The target is CutA, a divalent-cation tolerance protein. The site of interest combines strand residues, the end of a helix and neighbouring loops, mixing aromatic rings and prolines with charged side chains.

The target sequence is: MTATEAIRVVFVTAPDAETGARLARTLVEERLAACVNVVPGVRSIYRFEGKVHDDSEVLLIVKTRADRCEELATRIRVLHPYSVPEVLALAAAGGSEPYLAWVAAESSR

The binder is a 125-residue nanobody, which starts as: DVQLVESGGGLVQPGGSLRLSCAASGFTSELTSMGWFRQAPGKEREFIGAIRLLSGDPYYAISERGRFTISRDNSKNTLYLQMNSLRPEDTAVYYCAALESIKGLEYNAGDYNYWGQGTLVTVSS

The predicted pose of the binder on its target:
């Protein structure tokens, strides 16, 4: 497995910056993620129960190891105030070797 | 519409246990969470916890100390609150509530769409 195949970028949305920062801090402190960016100014347009919704949210961009993703998703379900939290993992296609190595080291148990 | 009916409240001694029930009826297929709140006299409604209807996962208030457990009986469309080691400060009206939103805040009473009438729990010697 190449260094890029061992790394995931996980998208998580949260209702506001305070909630996003709290989730981010917990994931980093528990070493489930090396880094989490909290990106404000997200408008989430989606369908639910036959209606189109338009909510203000923040986006968490989580960098972690592939082998931590299941535990990370489980932890988010416990911490997140939504009934169905968004947790979407994407494999890294490439990156800077020193950065990828740092992500792997800081998201290890 | 969804109708919620709580039962199981009453008088209990300190240290005792009590199990509250909430029966849900009506158009329940679009509910995403069901939860318990309580309101002591002169105070705001306080979130206790919720259960997520798709996953079955519970979500508890940060202040919850492990004395209360939320569970569900899918065959009876019933939500339960098991309360153990009860204290006089647990005296309150306990409310069942239901949420019809995937992005509603489970801890925020204002986000819940349906409410029961409440059941009184009194913890006293």
């Amino acid at each position: 497995m190449t260094a890029t195949e061992a790394i995931r970028v996980v998208f998580v949305t949260a209702p506001d910056a305070e909630t996003g920062a709290r989730l981010a801090r917990t994931l980093v402190e528990e070493r489930l993620a090396a880094c989490v960016n909290v990106v404000p100014g997200v408008r989430s347009i989606y369908r639910f129960e036959g209606k189109v919704h338009d909510d203000s949210e923040v986006l968490l961009i989580v960098k972690t190891r592939a082998d931590r993703c299941e535990e990370l998703a489980t932890r988010i379900r416990v911490l997140h105030p939504y009934s169905v939290p968004e947790v979407l993992a994407l494999a890294a296609a490439g990156g800077s070797e020193p950065y990828l190595a740092w992500v792997a080291a800081e998201s290890s148990r | 519409d969804v109708q919620l009916v709580e039962s199981g409240g009453g008088l209990v001694q300190p240290g005792g246990s009590l199990r509250l029930s909430c029966a849900a009826s009506g158009f329940t297929s679009e509910l995403t969470s069901m939860g318990w709140f309580r309101q002591a006299p002169g105070k705001e409604r306080e979130f206790i916890g919720a259960i997520r209807l798709l996953s079955g996962d519970p979500y508890y208030a940060i202040s919850e100390r492990g004395r209360f457990t939320i569970s569900r009986d899918n065959s009876k469309n019933t939500l339960y609150l098991q309360m153990n080691s009860l204290r006089p400060e647990d005296t309150a009206v306990y409310y069942c509530a239901a949420l019809e939103s995937i992005k509603g805040l489970e801890y925020n009473a204002g986000d819940y769409n349906y409410w029961g009438q409440g059941t009184l729990v009194t913890v006293s010697s």

Numbering runs sequentially along each chain, with no antibody scheme. All structures and binding effects here are computed estimates that experiments would have to confirm.

In the starting model, the binder's CDR1 loop lies by target Phe48 and Glu49, and CDR2 meets the target's stretch from Arg77 to Ser83. CDR3 spans the target's Tyr46, Phe48, Pro81 and Tyr82. Each variant is compared with the parent sequence, meaning the best design up to that point.

## Gly104 to Ile

How does binding shift, if at all, with Gly104 to Ile in CDR3? The prediction shifts sharply downward.

The glycine only grazes target Pro81 and Tyr82, and with isoleucine the model finds no reliable binding arrangement. Glycine fits tight spaces and allows unusual backbone turns, either of which may matter here.

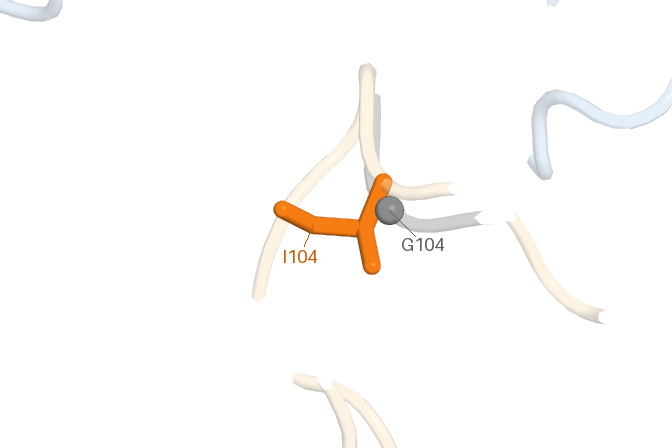
Gly104 to Ile, with the old residue gray and the new orange; target residues, blue in close-ups, are too distant to be drawn here. The close-ups each come from a single predicted structure, whose polar contacts are dashed; only those that persist from model to model count as bonds in the text.

## Ile102 to Ser

Up, down or flat: where does Ile102 to Ser send predicted binding? Down.

This CDR3 isoleucine rests against the rings of target Tyr46 and Phe48. The serine variant cannot be placed with confidence, but a small polar side chain would presumably cover that greasy surface poorly.

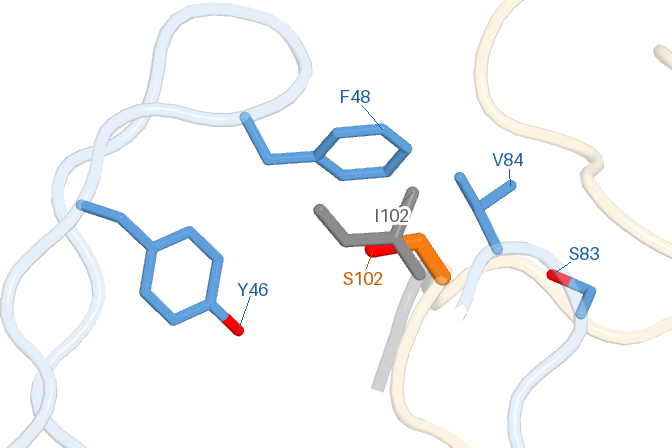
Ile102 to Ser beside target Tyr46, Phe48, Ser83 and Val84.

## Leu54 to Glu and Glu106 to Arg

Would Leu54 to Glu, together with Glu106 to Arg, be worth keeping? No, computed binding declines steeply.

In the parent sequence, Leu54 of CDR2 brushes target Val84. Glu106 of CDR3 lies against target Ser83 and shares a backbone hydrogen bond with target Pro81. The variant adds one charge and reverses another, and it yields no dependable complex, so neither substitution can be singled out.

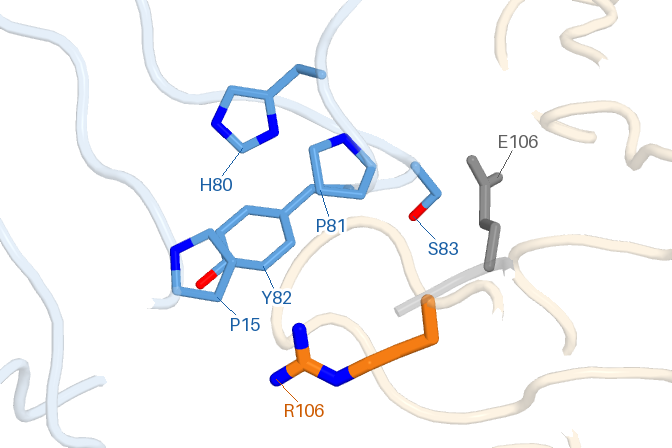
Glu106 to Arg, overlaid on the parent's pose, near target Pro15 and His80 through Ser83.

## Tyr59 to Arg

Does the Tyr59 to Arg variant bind less well than the parent sequence? Yes, far less well, by prediction.

The CDR2 tyrosine sits against target His80 and Pro81, and aromatic rings are good partners for proline. Arginine leaves the binder's position uncertain, perhaps because a flexible, charged chain cannot replace that flat face.

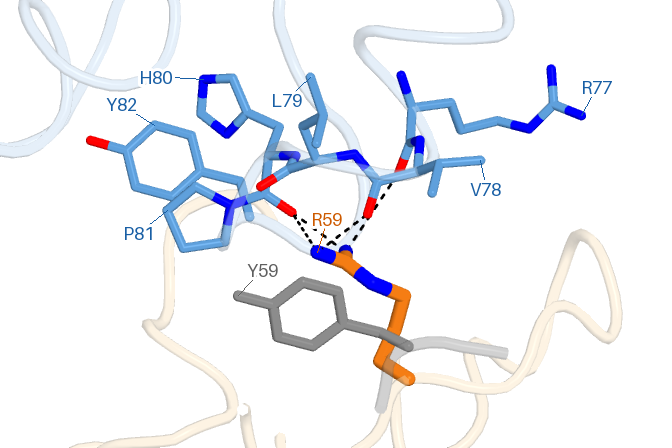
Tyr59 to Arg alongside target Arg77 through Tyr82.

## Ile102 to Leu

Is Ile102 to Leu enhancing, neutral or detrimental for modelled affinity? Enhancing.

Leucine keeps the contacts with target Tyr46 and Phe48 and also reaches target Val84. The two side chains are the same size, but leucine branches one carbon farther from the backbone, which seems to suit this hydrophobic patch. Leu102 joins the parent sequence.

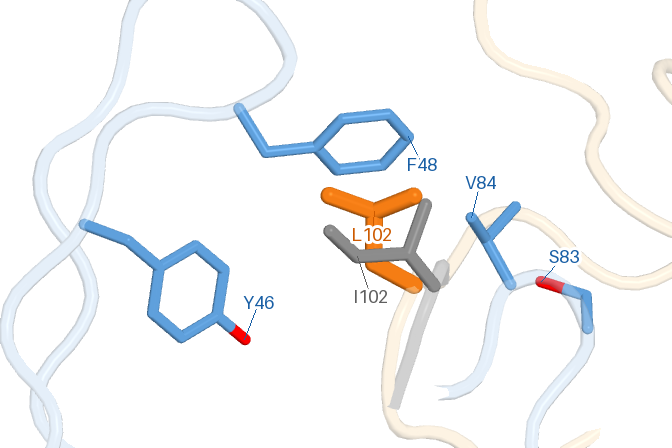
Ile102 to Leu among target Tyr46, Phe48, Ser83 and Val84.

## Gly104 to Met

How is binding affected by Gly104 to Met? Very negatively, according to the prediction.

Where glycine lightly touches target Pro81 and Tyr82, methionine gives no trustworthy complex. Since methionine is unbranched and flexible, isoleucine's branching is unlikely to be the whole problem at this position.

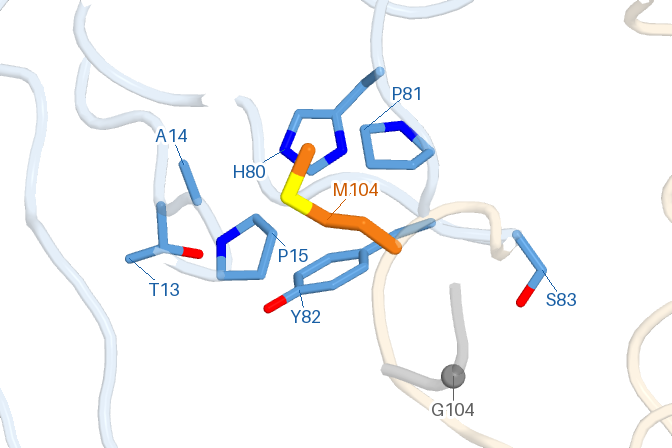
Gly104 to Met, overlaid on the parent's pose, near target Thr13 through Pro15 and His80 through Ser83.

## Ser33 to Thr and Glu100 to Ala

Which way, if any, does binding move with Ser33 to Thr plus Glu100 to Ala? It is predicted to move upward.

Position 33 in CDR1 skims target Ser83 with either side chain. In CDR3, Glu100 holds a negative charge close to target Glu49, whereas alanine is neutral and just grazes target Phe48. Binder Glu106 also gains contact with target Tyr82.

Relief of charge repulsion is a plausible explanation, although the threonine may contribute too. Both substitutions are carried forward.

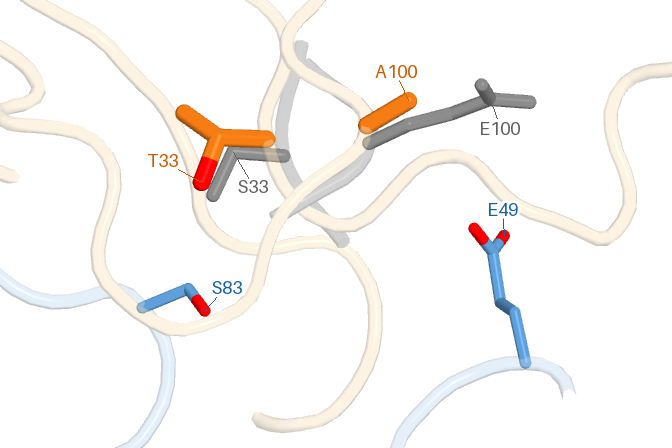
Glu100 to Ala and Ser33 to Thr with target Glu49 and Ser83.

## Ser101 to Tyr

Is expected binding up, down or flat with Ser101 to Tyr? Down, by a wide margin.

This CDR3 serine makes only glancing contact with target Phe48 and Ser83. With tyrosine, the model cannot settle on a convincing placement. The likely difficulty is bulk, since light contact does not guarantee spare room.

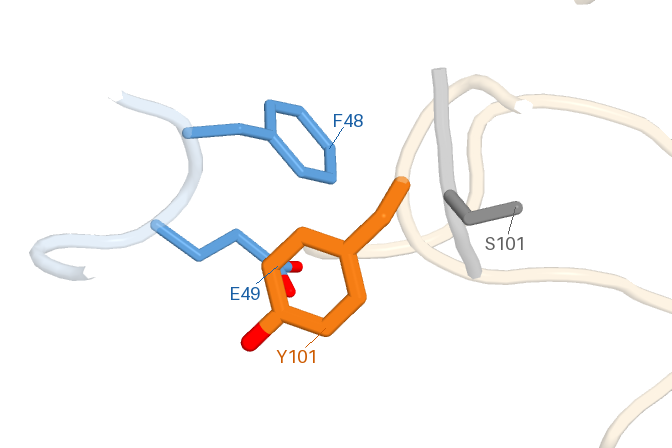
Ser101 to Tyr, overlaid on the parent's pose, by target Phe48 and Glu49.

## Glu30 to Asp and Arg52 to Val

If Glu30 to Asp and Arg52 to Val were adopted, would they earn their place? No, predicted binding falls heavily.

Glu30 in CDR1 lies near target Glu49, and aspartate carries the same negative charge. Arg52 in CDR2 hydrogen-bonds to the target backbone at Arg77, His80 and Tyr82, which valine's side chain cannot do. That loss is a reasonable suspect, but the substitutions come together and leave no reliable structure to inspect.

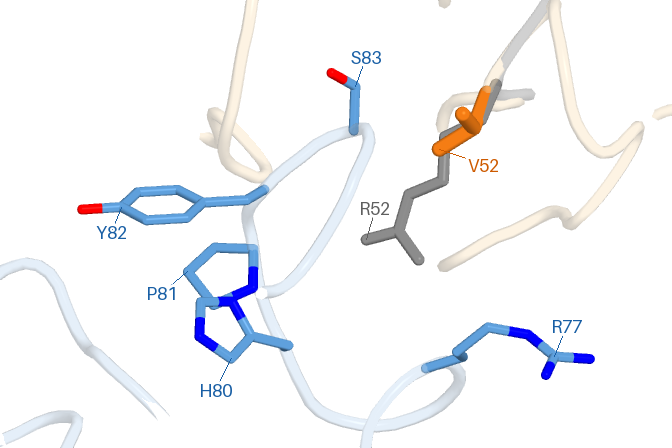
Arg52 to Val, overlaid on the parent's pose, with target Arg77 and His80 through Ser83.

## Lys103 to Val and Leu105 to Tyr

Does combining Lys103 to Val with Leu105 to Tyr give a weaker binder than the parent sequence? Yes, a much weaker one in the computation.

In CDR3, Lys103 lies along target Tyr46 and Tyr82 and forms a salt bridge with target Glu57. Leu105 nestles against target Pro15, Pro81 and Tyr82. The variant's docking is unresolved, so valine may be too short, tyrosine too large, or both.

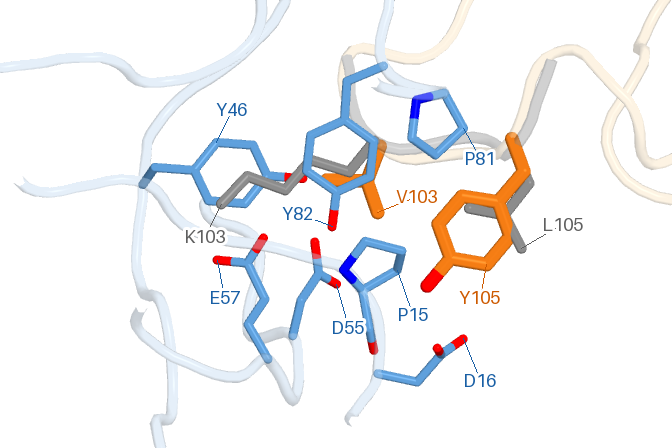
Leu105 to Tyr and Lys103 to Val, overlaid on the parent's pose, near target Pro15, Tyr46, Glu57, Pro81 and Tyr82.

## Gly104 to Gln

Should Gly104 to Gln be classed as enhancing, neutral or detrimental? Strongly detrimental to predicted affinity.

Again, no credible complex emerges once the glycine beside target Pro81 and Tyr82 is replaced. A polar side chain fails as the hydrophobic ones do, which suggests a constraint of space or backbone shape.

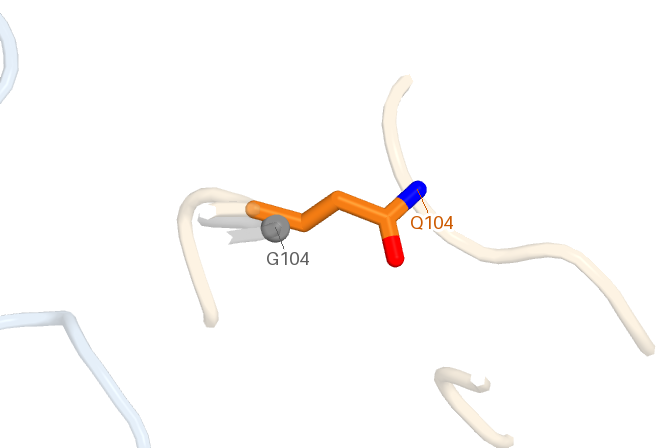
Gly104 to Gln, with no target residue near enough to be drawn.

## Tyr59 to Leu and Leu102 to Ile

How does binding respond to Tyr59 to Leu paired with Leu102 to Ile? Very poorly, in the model.

The pair removes the ring lying on target His80 and Pro81 and undoes the favorable substitution beside target Tyr46 and Phe48. No secure binding geometry results. Both changes may cost something, though their shares are unknown.

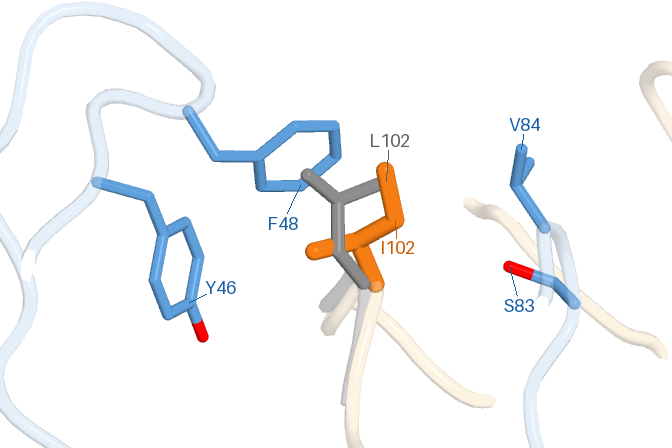
Leu102 to Ile next to target Tyr46, Phe48, Ser83 and Val84.

## Lys103 to Asn

Does binding shift with Lys103 to Asn, and in which direction? It is computed to shift far downward.

The variant has no well-defined position on the target. Short, polar asparagine probably supplies neither lysine's hydrocarbon stretch along target Tyr46 and Tyr82 nor a substitute for its salt bridge to target Glu57.

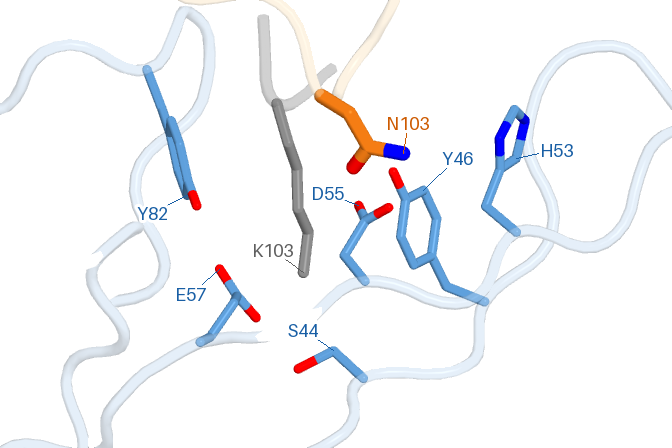
Lys103 to Asn, overlaid on the parent's pose, near target Tyr46, Asp55, Glu57 and Tyr82.

## Tyr59 to Ala

Up, down or flat: what does Tyr59 to Ala do to modelled binding? Down, and a long way.

Alanine gives up the tyrosine's packing against target His80 and Pro81 and makes no lasting contact of its own. Binder Glu106 also loses its packing with target Tyr82, while binder Leu54 settles against target Val84. Taken with the arginine and leucine variants, this suggests that the ring is an important support.

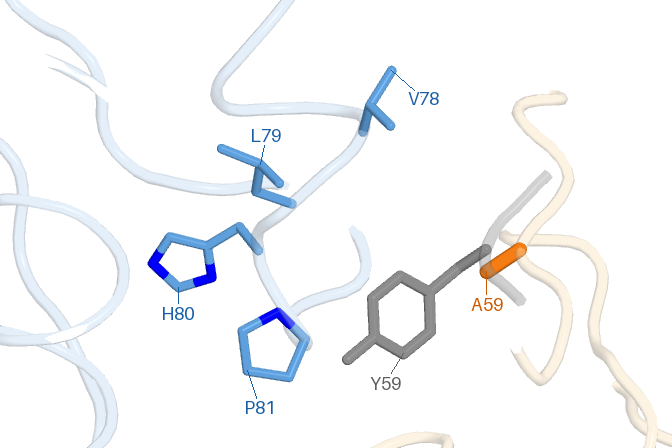
Tyr59 to Ala beside target Val78 through Pro81.

## Lys103 to Leu and Glu106 to Leu

Would Lys103 to Leu with Glu106 to Leu be worth adopting? Not especially, as predicted binding barely changes.

Leu103 loses the salt bridge but still lies against target Tyr46, Glu57 and Tyr82, and also meets target Asp55. Leu106 retains the backbone hydrogen bond to target Pro81 and touches target Tyr82 and Ser83. Binder Thr32 and Thr33 gain hydrogen bonds to target Ser83, and Thr32 reaches target Val84.

Nonpolar reach may therefore matter more than charge at position 103, which would fit the poor showing of the shorter valine and asparagine. The other new contacts could also be masking a loss. Neither substitution is kept.

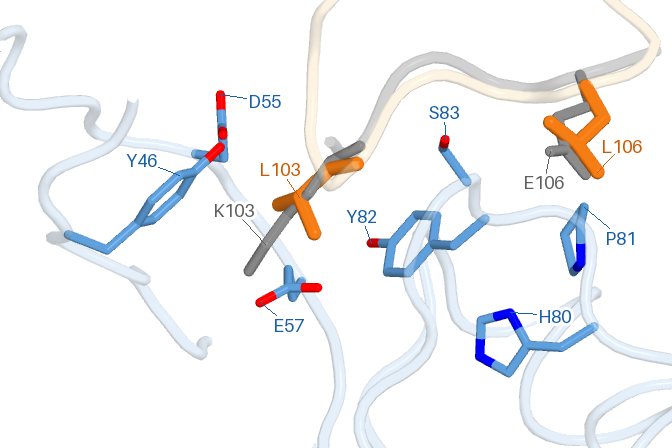
Lys103 to Leu and Glu106 to Leu with target Tyr46, Asp55, Glu57 and His80 through Ser83.

## Glu30 to Gly and Arg52 to Lys

Does a variant with Glu30 to Gly and Arg52 to Lys bind less well than the parent sequence? No, it is predicted to bind far better.

Glycine removes the negative charge near target Glu49 and scarcely touches that residue. Lysine preserves arginine's hydrogen bonds to the target backbone at Arg77, His80 and Tyr82, along with the Ser83 contact, and adds packing against target Arg77 and Pro85. Binder Ser101 and Leu102 also gain backbone hydrogen bonds to target Ser83.

Reduced repulsion and a slimmer charged tip may together let the loops seat more closely, but neither effect is isolated. Both substitutions enter the parent sequence.

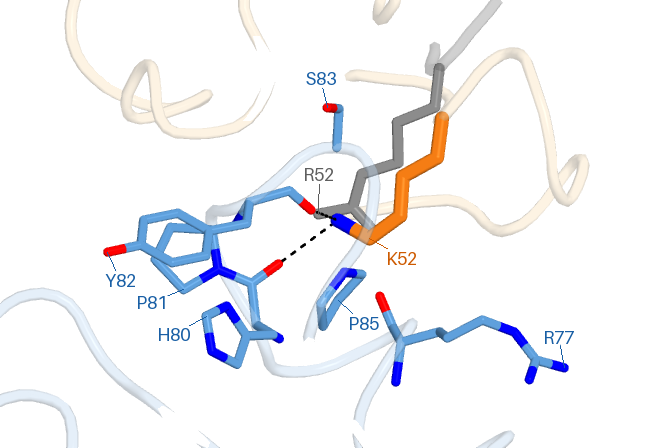
Arg52 to Lys among target Arg77, His80 through Ser83, and Pro85.

## Leu102 to Phe and Glu106 to Asp

Is Leu102 to Phe plus Glu106 to Asp enhancing, neutral or detrimental? Markedly detrimental to computed affinity.

Phe102 keeps contact with target Phe48 and Val84 but loses Tyr46, and its backbone hydrogen-bonds to that of target Ser83 and Val84. Asp106 holds on to target Pro81 but trades packing against Tyr82 for a hydrogen bond to Ser83. Binder Thr33 and Gly104 also gain bonds to target Ser83, while binder Lys52 loses its bond to target Arg77.

These mixed changes do not clearly explain so large a drop, though the lost packing against the target's tyrosines may contribute.

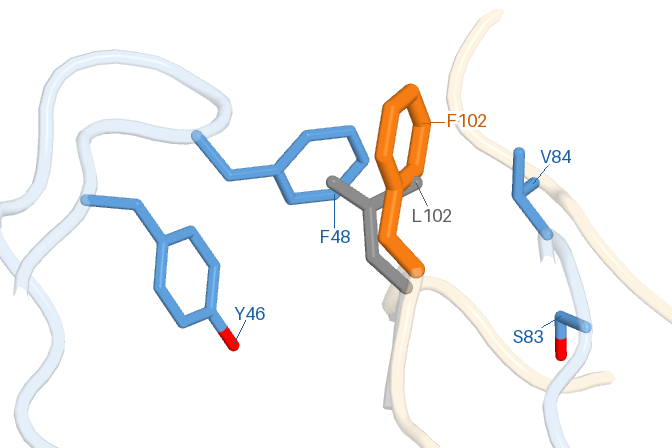
Leu102 to Phe with target Tyr46, Phe48, Ser83 and Val84.

## Pro58 to Thr

How is predicted binding affected by Pro58 to Thr? It isn't, really.

This CDR2 proline only skirts target Arg77 and Val78, and threonine just brushes Val78. Binder Lys52 loses its packing against target Pro85, with little apparent cost. The position seems peripheral, and the proline stays.

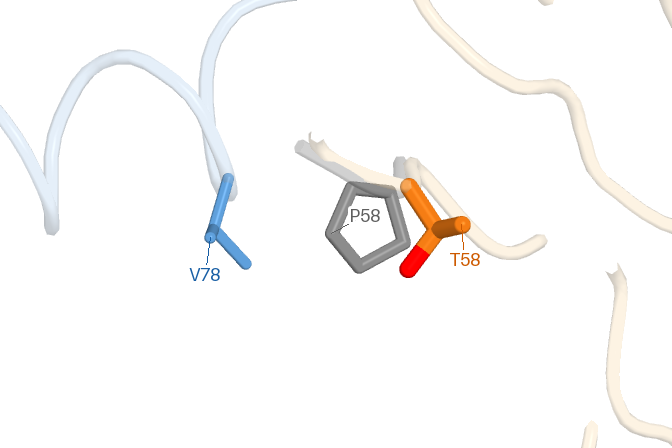
Pro58 to Thr beside target Val78.

## What this site asks of a binder

The best design overall is the Glu30 to Gly and Arg52 to Lys variant, which inherits Ser33 to Thr, Glu100 to Ala and Ile102 to Leu. It is predicted to bind far better than the start, and its interface is modelled with confidence.

Its sequence is: DVQLVESGGGLVQPGGSLRLSCAASGFTSGLTTMGWFRQAPGKEREFIGAIKLLSGDPYYAISERGRFTISRDNSKNTLYLQMNSLRPEDTAVYYCAALASLKGLEYNAGDYNYWGQGTLVTVSS

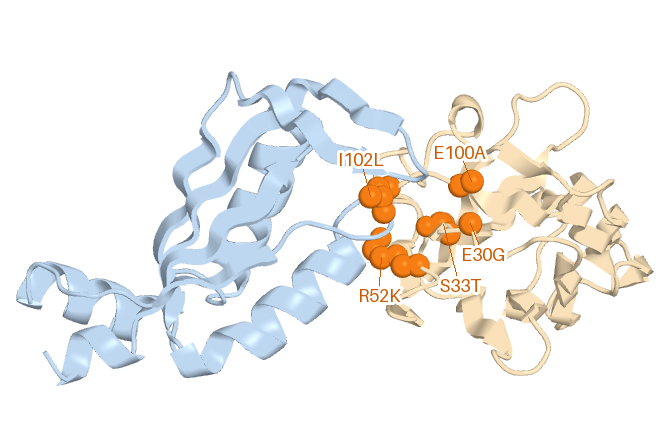
The final complex, with the target pale blue, the binder pale orange and side chains that differ from the start as orange spheres.

In CDR2, the predictions favor a long, positively charged hydrogen-bond donor at position 52, with lysine in the best design, and tyrosine at 59 against target His80 and Pro81. Binder Asp57 adds a salt bridge to target Arg77, although no variant tests it.

In CDR3, they favor leucine at 102 for the target's Tyr46, Phe48 and Val84 patch, a small residue such as serine at 101, and glycine at 104. Position 103 appears to need enough hydrocarbon length to lie along target Tyr46 and Tyr82. Binder Leu105, Glu106 and Tyr107 gather around target Pro81, and Thr32 of CDR1 rests on target Phe48, but none of these is varied alone.

The predictions argue against crowding positions 101 and 104, shortening 103 or removing the ring at 59. They also lean away from acidic side chains at 30 and 100 near target Glu49, with the caveat that each was removed alongside another substitution.